The binder covers a patch of an actinomycete 2'-5' RNA ligase that is made mostly of loops, with strand and helix residues at its edges. Aromatic rings, prolines and valines lie here beside exposed backbone groups and a few charged side chains. The binder is a helical minibinder of 76 residues.

Target sequence: MTMDIGVAIPVPSPWGDELRHARLGFGDEQARAIPTHITLVPPFTMPRAARGEVADHLAAAAAATRPFTVELRGTATFRPVSPVVFTPLVRGIAECEQLERRVHAGPLAIELQFPYHPHVTVAHNVPDEALDRAMAELEGLRATFTVDHFTRYVSGPDGVWRPLDSWELGTGACRTL

Starting binder sequence: MSKELKKLKDFAKHLLRMFKKYQGNPELAKHFARFALALIKIRYKQLIKKNPGSITEKEFEEAKNELREQFEKALQ

This is the structural model for those sequences.
Amino acid sequence: MTMDIGVAIPVPSPWGDELRHARLGFGDEQARAIPTHITLVPPFTMPRAARGEVADHLAAAAAATRPFTVELRGTATFRPVSPVVFTPLVRGIAECEQLERRVHAGPLAIELQFPYHPHVTVAHNVPDEALDRAMAELEGLRATFTVDHFTRYVSGPDGVWRPLDSWELGTGACRTL
Amino acid sequence: MSKELKKLKDFAKHLLRMFKKYQGNPELAKHFARFALALIKIRYKQLIKKNPGSITEKEFEEAKNELREQFEKALQ
């Protein structure tokens, strides 16, 4: 018995909702299935039996990390390596890297295709014309928020990512389940 | 030079343009420089998978080293 999980920092309202709406408007239908986020651990399959061990690991990582500020600004792309437009972090990069190192360890030490680069995807796997539109329309984006928790998401057979549990930074306190 | 080597060098120029946008934020620029050197390797692998032999390892290493040197000089 397995489960598909991911670990991410949710982007809060209003920016999370605005960016999700924009992403849908560029034709990126994945935004219906995936809330706006900064990835800590990308999707992977794990045994359900490891759920508790992973929860303990995440609680420890959260307890070791203080809340911090993130600022998102503008747009960038990694075409043609990847058909993506994203908004980069101009504040909070080091903090995200530190949190990711703690989270991407132990039971979650999975192989990564790329070195970690914190960002928020706003268009992916859509035609170049839509990616160009995303670059232009979100060029003036500025969002600033406090990161005070992260969330484990689970994907069901319908492909939708749903929050399962969250951990408060500084304390490691878990919410839900 | 081959079409594929030109594509690799064009991607390196793109990465340098992105880096220059970030130079006002040293921590972002340093992070991006490390990440960009991983990306140019990925681009190289994509190009040679599609057209084997189109870029030699020596040509790739020279392009990567030139990009690294540009990042290092700009970060001084």

All structures and outcomes here are computed predictions, not laboratory measurements.

The binder's first helix runs along the target loop from Thr75 to Val81. Its second helix faces Ile93, Glu97 and the loop from Phe114 to His119, and also reaches Pro80 and Val81. Throughout, residues numbered below 60 are the binder's, and those above 70 are the target's.

## Design 1: Phe11Ile/Leu28Phe/Phe32His/Arg43His

In the starting binder, Phe11 and Arg43 both rest against target Pro80 and Val81. Leu28 meets Val90 and Ile93, while Phe32 grazes Phe78 and His117. With all four changed, the binder is predicted to bind about as strongly as the start, which remains the best design so far.

Ile11 and His43 keep only Val81, Phe28 trades Val90 for Pro88, and His32 has no lasting contact. Binder Tyr22 gains hydrogen bonds to the target backbone while others disappear elsewhere, so gains and losses may cancel.

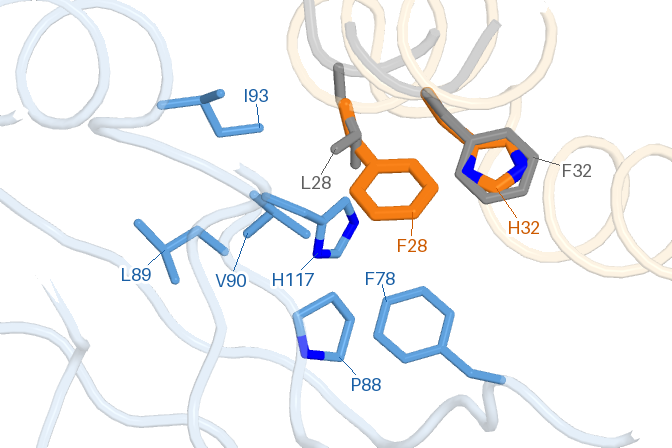
Leu28Phe and Phe32His near target Phe78, Pro88, Val90, Ile93 and His117, with old side chains gray, new ones orange and target residues blue. These views use one predicted model apiece and draw its polar contacts as dashes; a bond that most other predictions lack is treated as absent in the text.

## Design 2: Met18Gln

Met18, in the first helix, lies against target Phe78. Met18Gln probably makes little difference to predicted binding, and it is not kept. The glutamine only brushes Ala76, suggesting that the methionine's contact with Phe78 is dispensable.

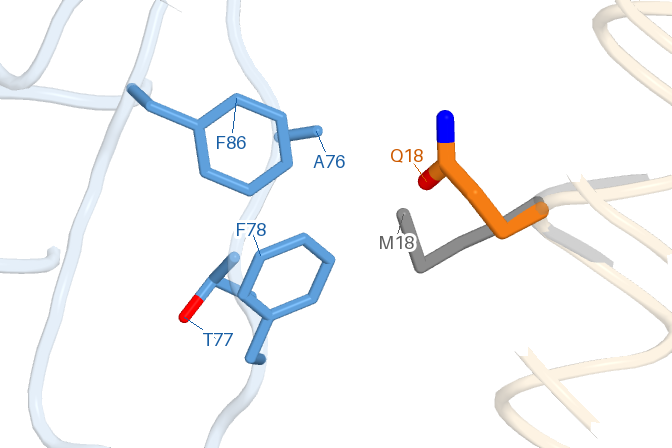
Met18Gln beside target Ala76, Thr77, Phe78 and Phe86.

## Design 3: Lys7Ala

Lys7, early in the first helix, has no persistent contact with the target. Next to the best design so far, the Lys7Ala variant is predicted to bind equally well, and the lysine stays. Alanine does not reach the target either, which likely explains the indifference.

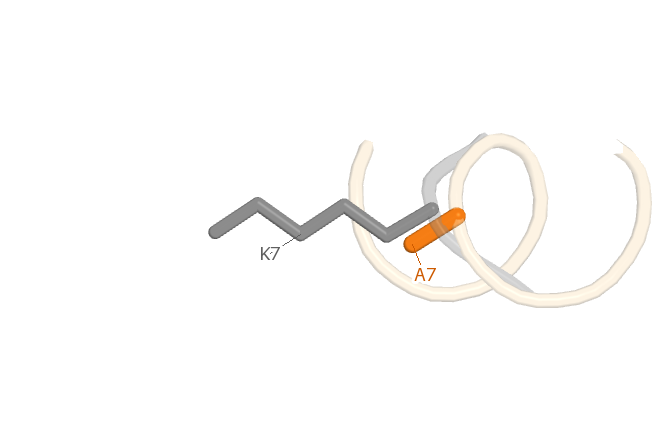
Lys7Ala, with no target residue near enough to draw.

## Design 4: Met18Gln/Asn25Leu/Ala38Asp/Lys58Glu

Met18 touches target Phe78, and Asn25, in the loop after the first helix, hydrogen-bonds to the backbone of Val90. Ala38 sits against Pro115, while Lys58, in the third helix, is off the interface. The changed binder is predicted to bind more strongly and becomes the best design so far, carrying all four changes forward.

Leu25 makes a nonpolar contact with Val90, Asp38 stays against Pro115, and Gln18 skims Ala76 and Thr77. Glu58 remains out of contact, and binder Glu27 gains a hydrogen bond to the backbone of Ile93. Since Met18Gln alone is neutral, the gain probably involves the other changes, though none is isolated.

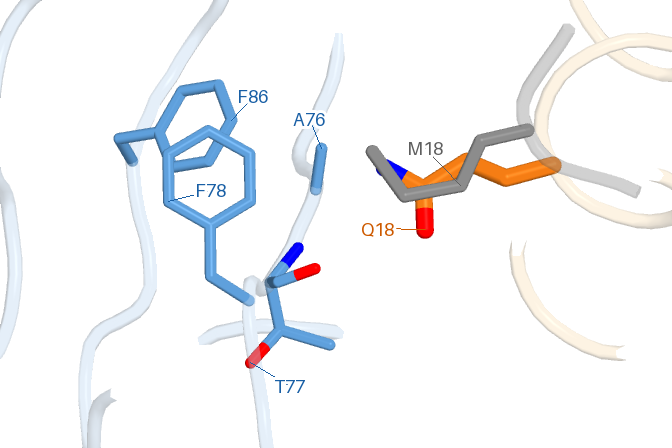
Met18Gln, one of this design's changes, near target Ala76, Thr77, Phe78 and Phe86.

## Design 5: Phe11Tyr/Leu25Asn/Arg43Met

Phe11 and Arg43 share target Pro80 and Val81, and Leu25 leans on Val90. Changing all three is predicted to impair binding greatly, and the design is set aside.

Tyr11 and Met43 retain the same partners, and Tyr11 adds a hydrogen bond to the backbone of Phe78. Asn25 touches Val90 and recovers its backbone hydrogen bond. These contacts do not explain the loss, but they show that extra hydrogen bonds need not improve a design.

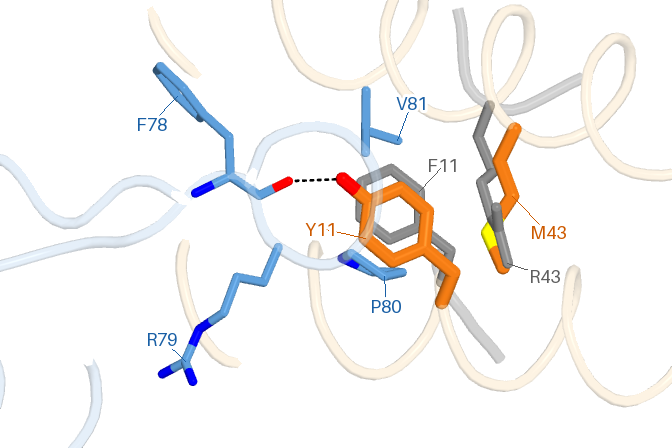
Phe11Tyr and Arg43Met beside target Phe78, Arg79, Pro80 and Val81.

## Design 6: Tyr22Phe

Tyr22, late in the first helix, lightly touches target Ala76 and Pro88. Next to the best design so far, the Tyr22Phe variant is expected to bind equally well, and it is not adopted. Phe22 just reaches Ala76. The tyrosine hydroxyl apparently contributes little here.

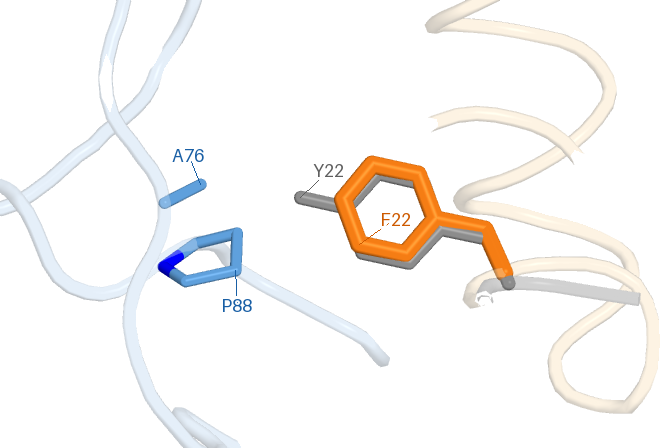
Tyr22Phe near target Ala76 and Pro88.

## Design 7: Tyr22Phe/Gly24Asp/Arg43Tyr

Tyr22 grazes target Ala76 and Pro88, Gly24 in the loop has no regular partner, and Arg43 lies against Pro80 and Val81. With these changes, the binder is predicted to bind more strongly, and all three enter the new best design so far.

Phe22 settles against Ala76 and Pro88, Asp24 makes no lasting contact, and Tyr43 covers Pro80 and Val81. Binder His14 and Gln18 gain hydrogen bonds to the backbone of Thr77. A flat ring plausibly suits the nonpolar proline and valine better than a flexible, charged arginine. Tyr22Phe alone is neutral, but the effects of the other two changes cannot be separated.

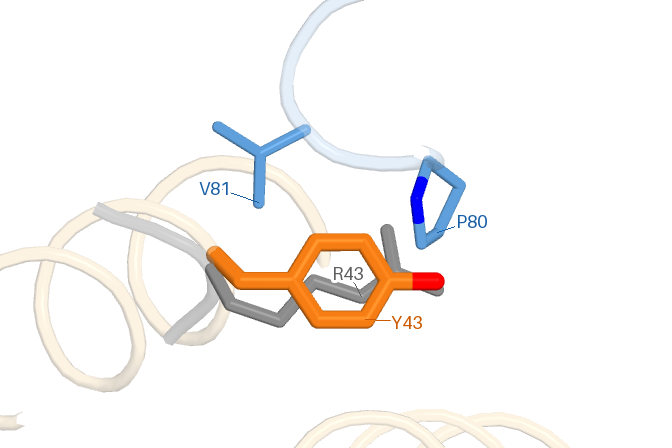
Arg43Tyr against target Pro80 and Val81.

## Design 8: Leu28Val

Leu28, near the start of the second helix, contacts target Pro88, Val90 and Ile93. Leu28Val probably leaves predicted binding unchanged, so the leucine stays. The shorter valine loses Pro88 but holds Val90 and Ile93, and binder Asp24 gains a salt bridge with Arg73. This site seems to tolerate nonpolar side chains of different sizes.

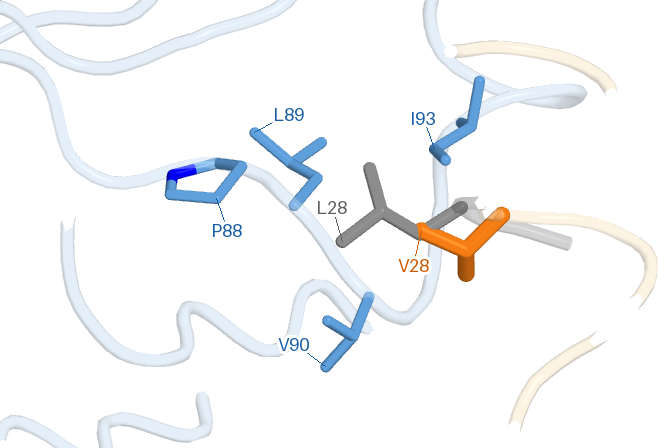
Leu28Val among target Pro88, Leu89, Val90 and Ile93.

## Design 9: Gln18Ile

Gln18 lies along target Ala76 and Thr77 and hydrogen-bonds to the backbone of Thr77. Next to the best design so far, the Gln18Ile variant is predicted to bind far worse, and glutamine is retained.

Ile18 hardly reaches Thr77, and binder Phe22, Leu25 and Leu28 also lose contacts. The missing hydrogen bond may matter, but methionine lacks it too and matches glutamine in Design 2. Shape may therefore count as well: both are long and unbranched near the backbone, whereas isoleucine is shorter and branches early.

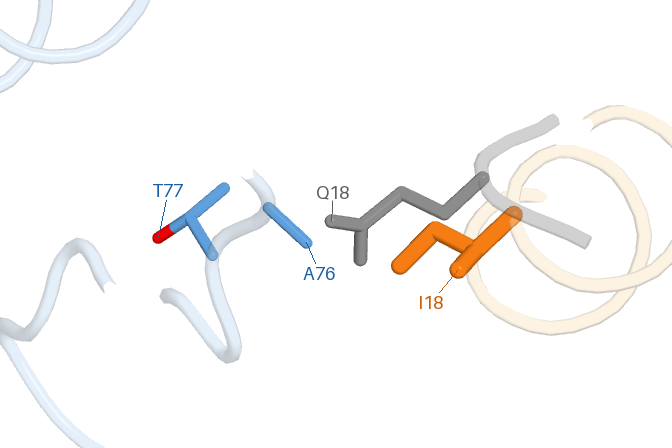
Gln18Ile beside target Ala76 and Thr77.

## Design 10: Phe11Met/Lys21Phe/Phe22Met/Phe32Met

Phe11 spans target Arg79, Pro80 and Val81. Lys21 hydrogen-bonds to the backbone of Thr75 and forms a salt bridge with Glu139. Phe22 rests on Ala76 and Pro88, and Phe32 brushes Phe78. The changed binder is predicted to bind much more weakly than the best design so far and is dropped.

Met11 loses Arg79, Phe21 has no stable contact, and Met22 and Met32 only graze Ala76 and His117, respectively. Losing the lysine's polar links and exchanging rigid rings for flexible chains could both contribute.

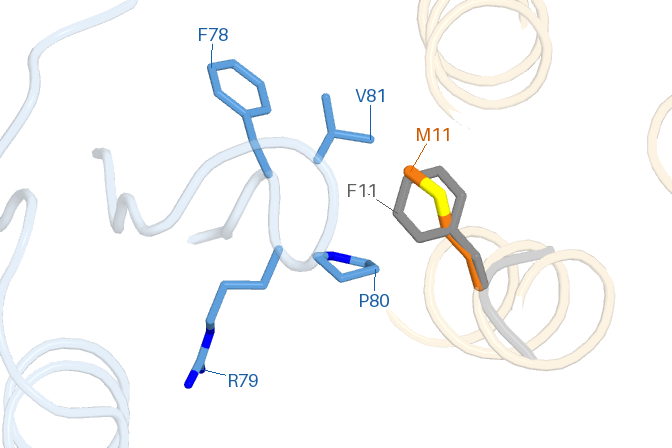
Phe11Met near target Phe78, Arg79, Pro80 and Val81.

## Design 11: Lys20Glu

Lys20, in the first helix, does not engage the target. Lys20Glu probably makes no difference to predicted binding and is not carried forward. Glu20 is also out of contact, which is likely why reversing the charge is tolerated.

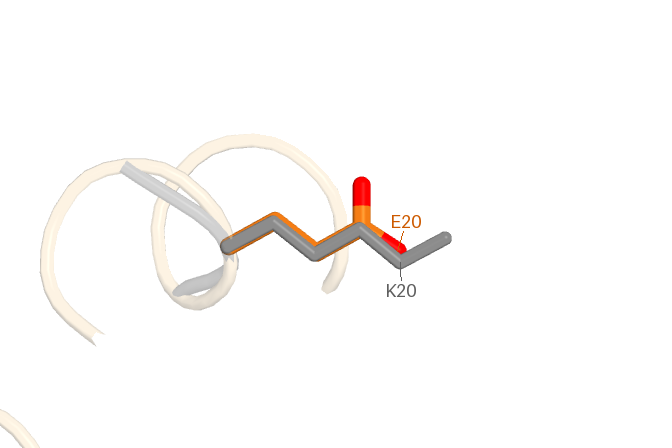
Lys20Glu, with no target residue close enough to show.

## Design 12: Glu27Leu/Phe32Ala/Phe35Ile

In the second helix, Glu27 skims target Val90, Arg91 and Ile93, and Phe32 grazes Phe78. Phe35 sits against Phe78, Pro115 and His117. Next to the best design so far, this variant is predicted to bind far worse, and none of its changes is kept.

Leu27 and Ala32 make no lasting contact, and Ile35 keeps Phe78 and His117 but loses Pro115. Contacts from the first helix also loosen. Removing two neighboring rings may leave the center of the interface underfilled, though no single change can be blamed.

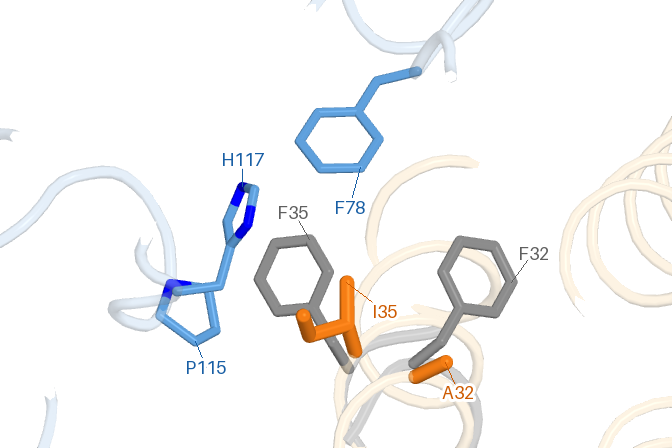
Phe35Ile and Phe32Ala facing target Phe78, Pro115 and His117.

## Design 13: Tyr43Ile

Tyr43, toward the end of the second helix, covers target Pro80 and Val81. With isoleucine in its place, the binder is predicted to bind much more weakly, so tyrosine stays.

Ile43 only brushes Val81. Binder Phe11 also loses Pro80, and Leu39 loses Phe78. This single change suggests that being nonpolar is not enough here: the side chain probably needs the reach and breadth to cover this end of the target loop.

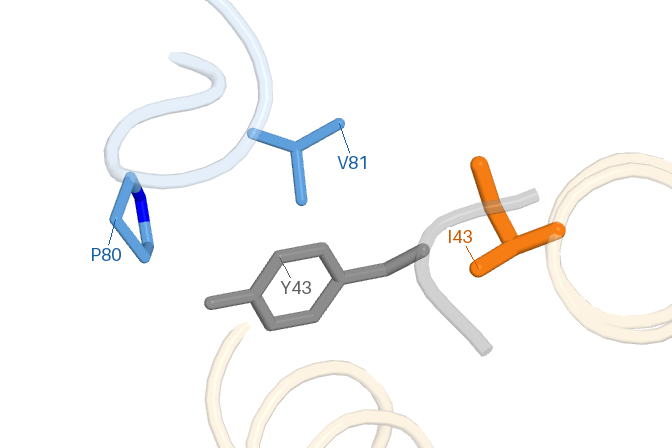
Tyr43Ile beside target Pro80 and Val81.

## Design 14: Phe22Ile/Phe32Ile/Asp38Arg

Phe22 contacts target Ala76 and Pro88, Phe32 lightly touches Phe78, and Asp38 lies against Pro115. Together, these changes are predicted to impair binding severely, and they are discarded.

Ile22 falls out of contact, Ile32 grazes His117, and Arg38 still meets Pro115. Binder Lys21 loses its hydrogen bond to Thr75, and His31 and Leu39 lose contacts with His117 and Phe114, respectively. The loss could reflect the missing rings, the reversed charge or both.

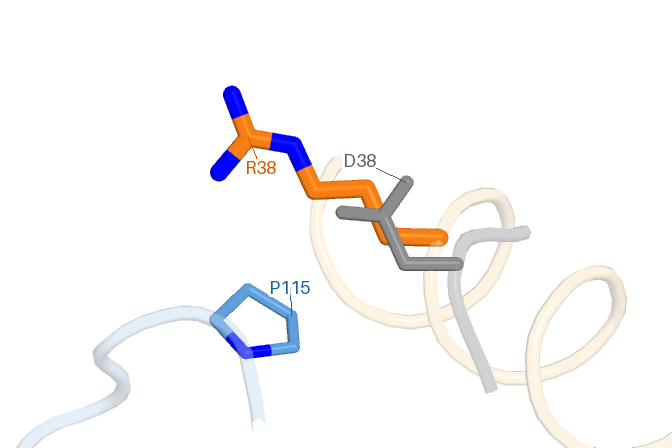
Asp38Arg next to target Pro115.

## Design 15: Leu39Gln

Leu39, in the second helix, touches target Phe78 and Phe114. Next to the best design so far, the Leu39Gln variant is predicted to bind better, and it takes over as the best.

Gln39 keeps Phe78 and gives up Phe114. Binder Phe11 and Leu15 now reach Phe78, and His31 hydrogen-bonds to His117, although some contacts elsewhere are lost. Glutamine makes no hydrogen bond of its own to the target, so its benefit may be indirect, with a slimmer side chain letting its neighbors close around Phe78.

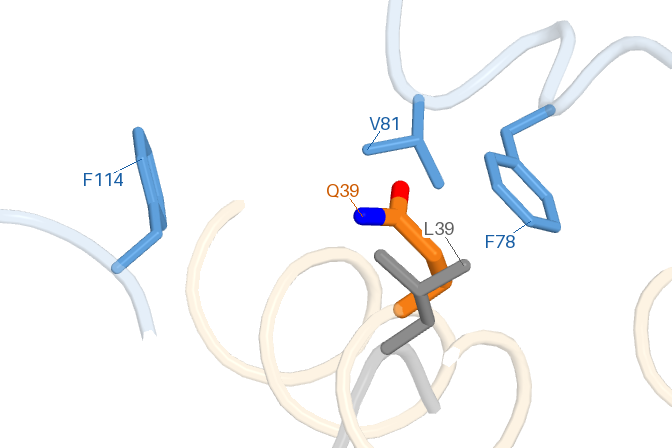
Leu39Gln near target Phe78, Val81 and Phe114.

## Design 16: Leu25Gly/Leu28Asp/Asp38Tyr

Leu25 lies against target Arg73 and Val90, and Leu28 against Pro88 and Val90. Asp38 touches Pro115 and hydrogen-bonds to His117. The changed binder is predicted to bind far more weakly than the best design so far and is not kept.

The binder shifts on the target. Gly25 loses contact, Asp28 meets Ile93 and hydrogen-bonds to its backbone, and Tyr38 touches Phe114 and Pro115 without bonding to His117. Stripping both leucines from Val90 may remove a nonpolar anchor, although the change at position 38 could also contribute.

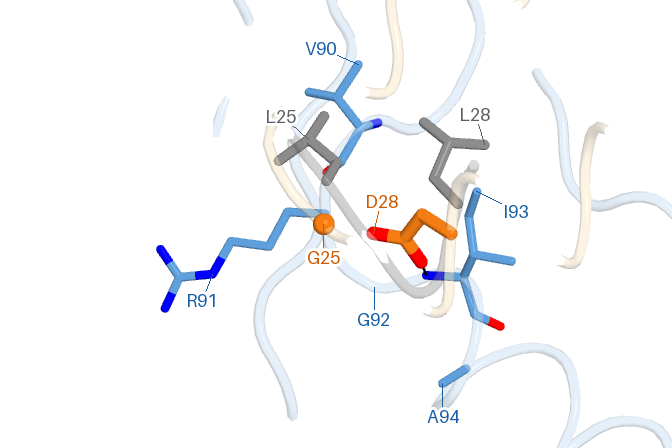
Leu28Asp and Leu25Gly near target Val90, Arg91, Gly92, Ile93 and Ala94, with the old binder laid onto the new pose.

## What this target wants from a binder

The best design overall is Design 15, which carries Met18Gln/Tyr22Phe/Gly24Asp/Asn25Leu/Ala38Asp/Leu39Gln/Arg43Tyr/Lys58Glu. It is predicted to bind far better than the start, and its interface is modelled with confidence.

Final binder sequence: MSKELKKLKDFAKHLLRQFKKFQDLPELAKHFARFALDQIKIYYKQLIKKNPGSITEEEFEEAKNELREQFEKALQ

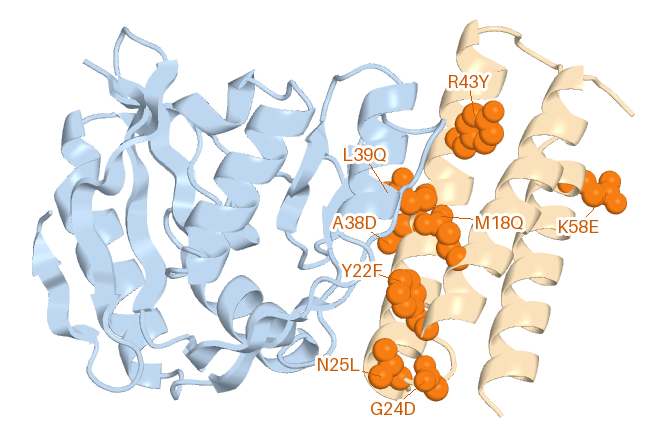
The final complex, with the target pale blue, the binder pale orange and side chains that differ from the start as orange spheres.

The predictions favor a binder that encloses target Phe78, here with Phe11, Leu15, Phe32, Phe35 and Gln39, and that covers Pro80 and Val81 with Phe11 and Tyr43. Single changes give the clearest evidence: tyrosine over isoleucine at binder position 43, glutamine over isoleucine at 18, and glutamine over leucine at 39.

Changes made in groups suggest keeping rings at 11, 22, 32 and 35, nonpolar side chains at 25 and 28 against Val90, Lys21 for Thr75 and Glu139, and Asp38 beside Pro115 and His117. Binder His31, Arg34, Ile42 and Gln46 complete the modelled interface but are never varied. Positions 7 and 20 tolerate the changes tried.

Above all, the predictions argue against short, branched side chains at 18 and 43, and against giving up well-fitted nonpolar contacts merely to add a hydrogen bond.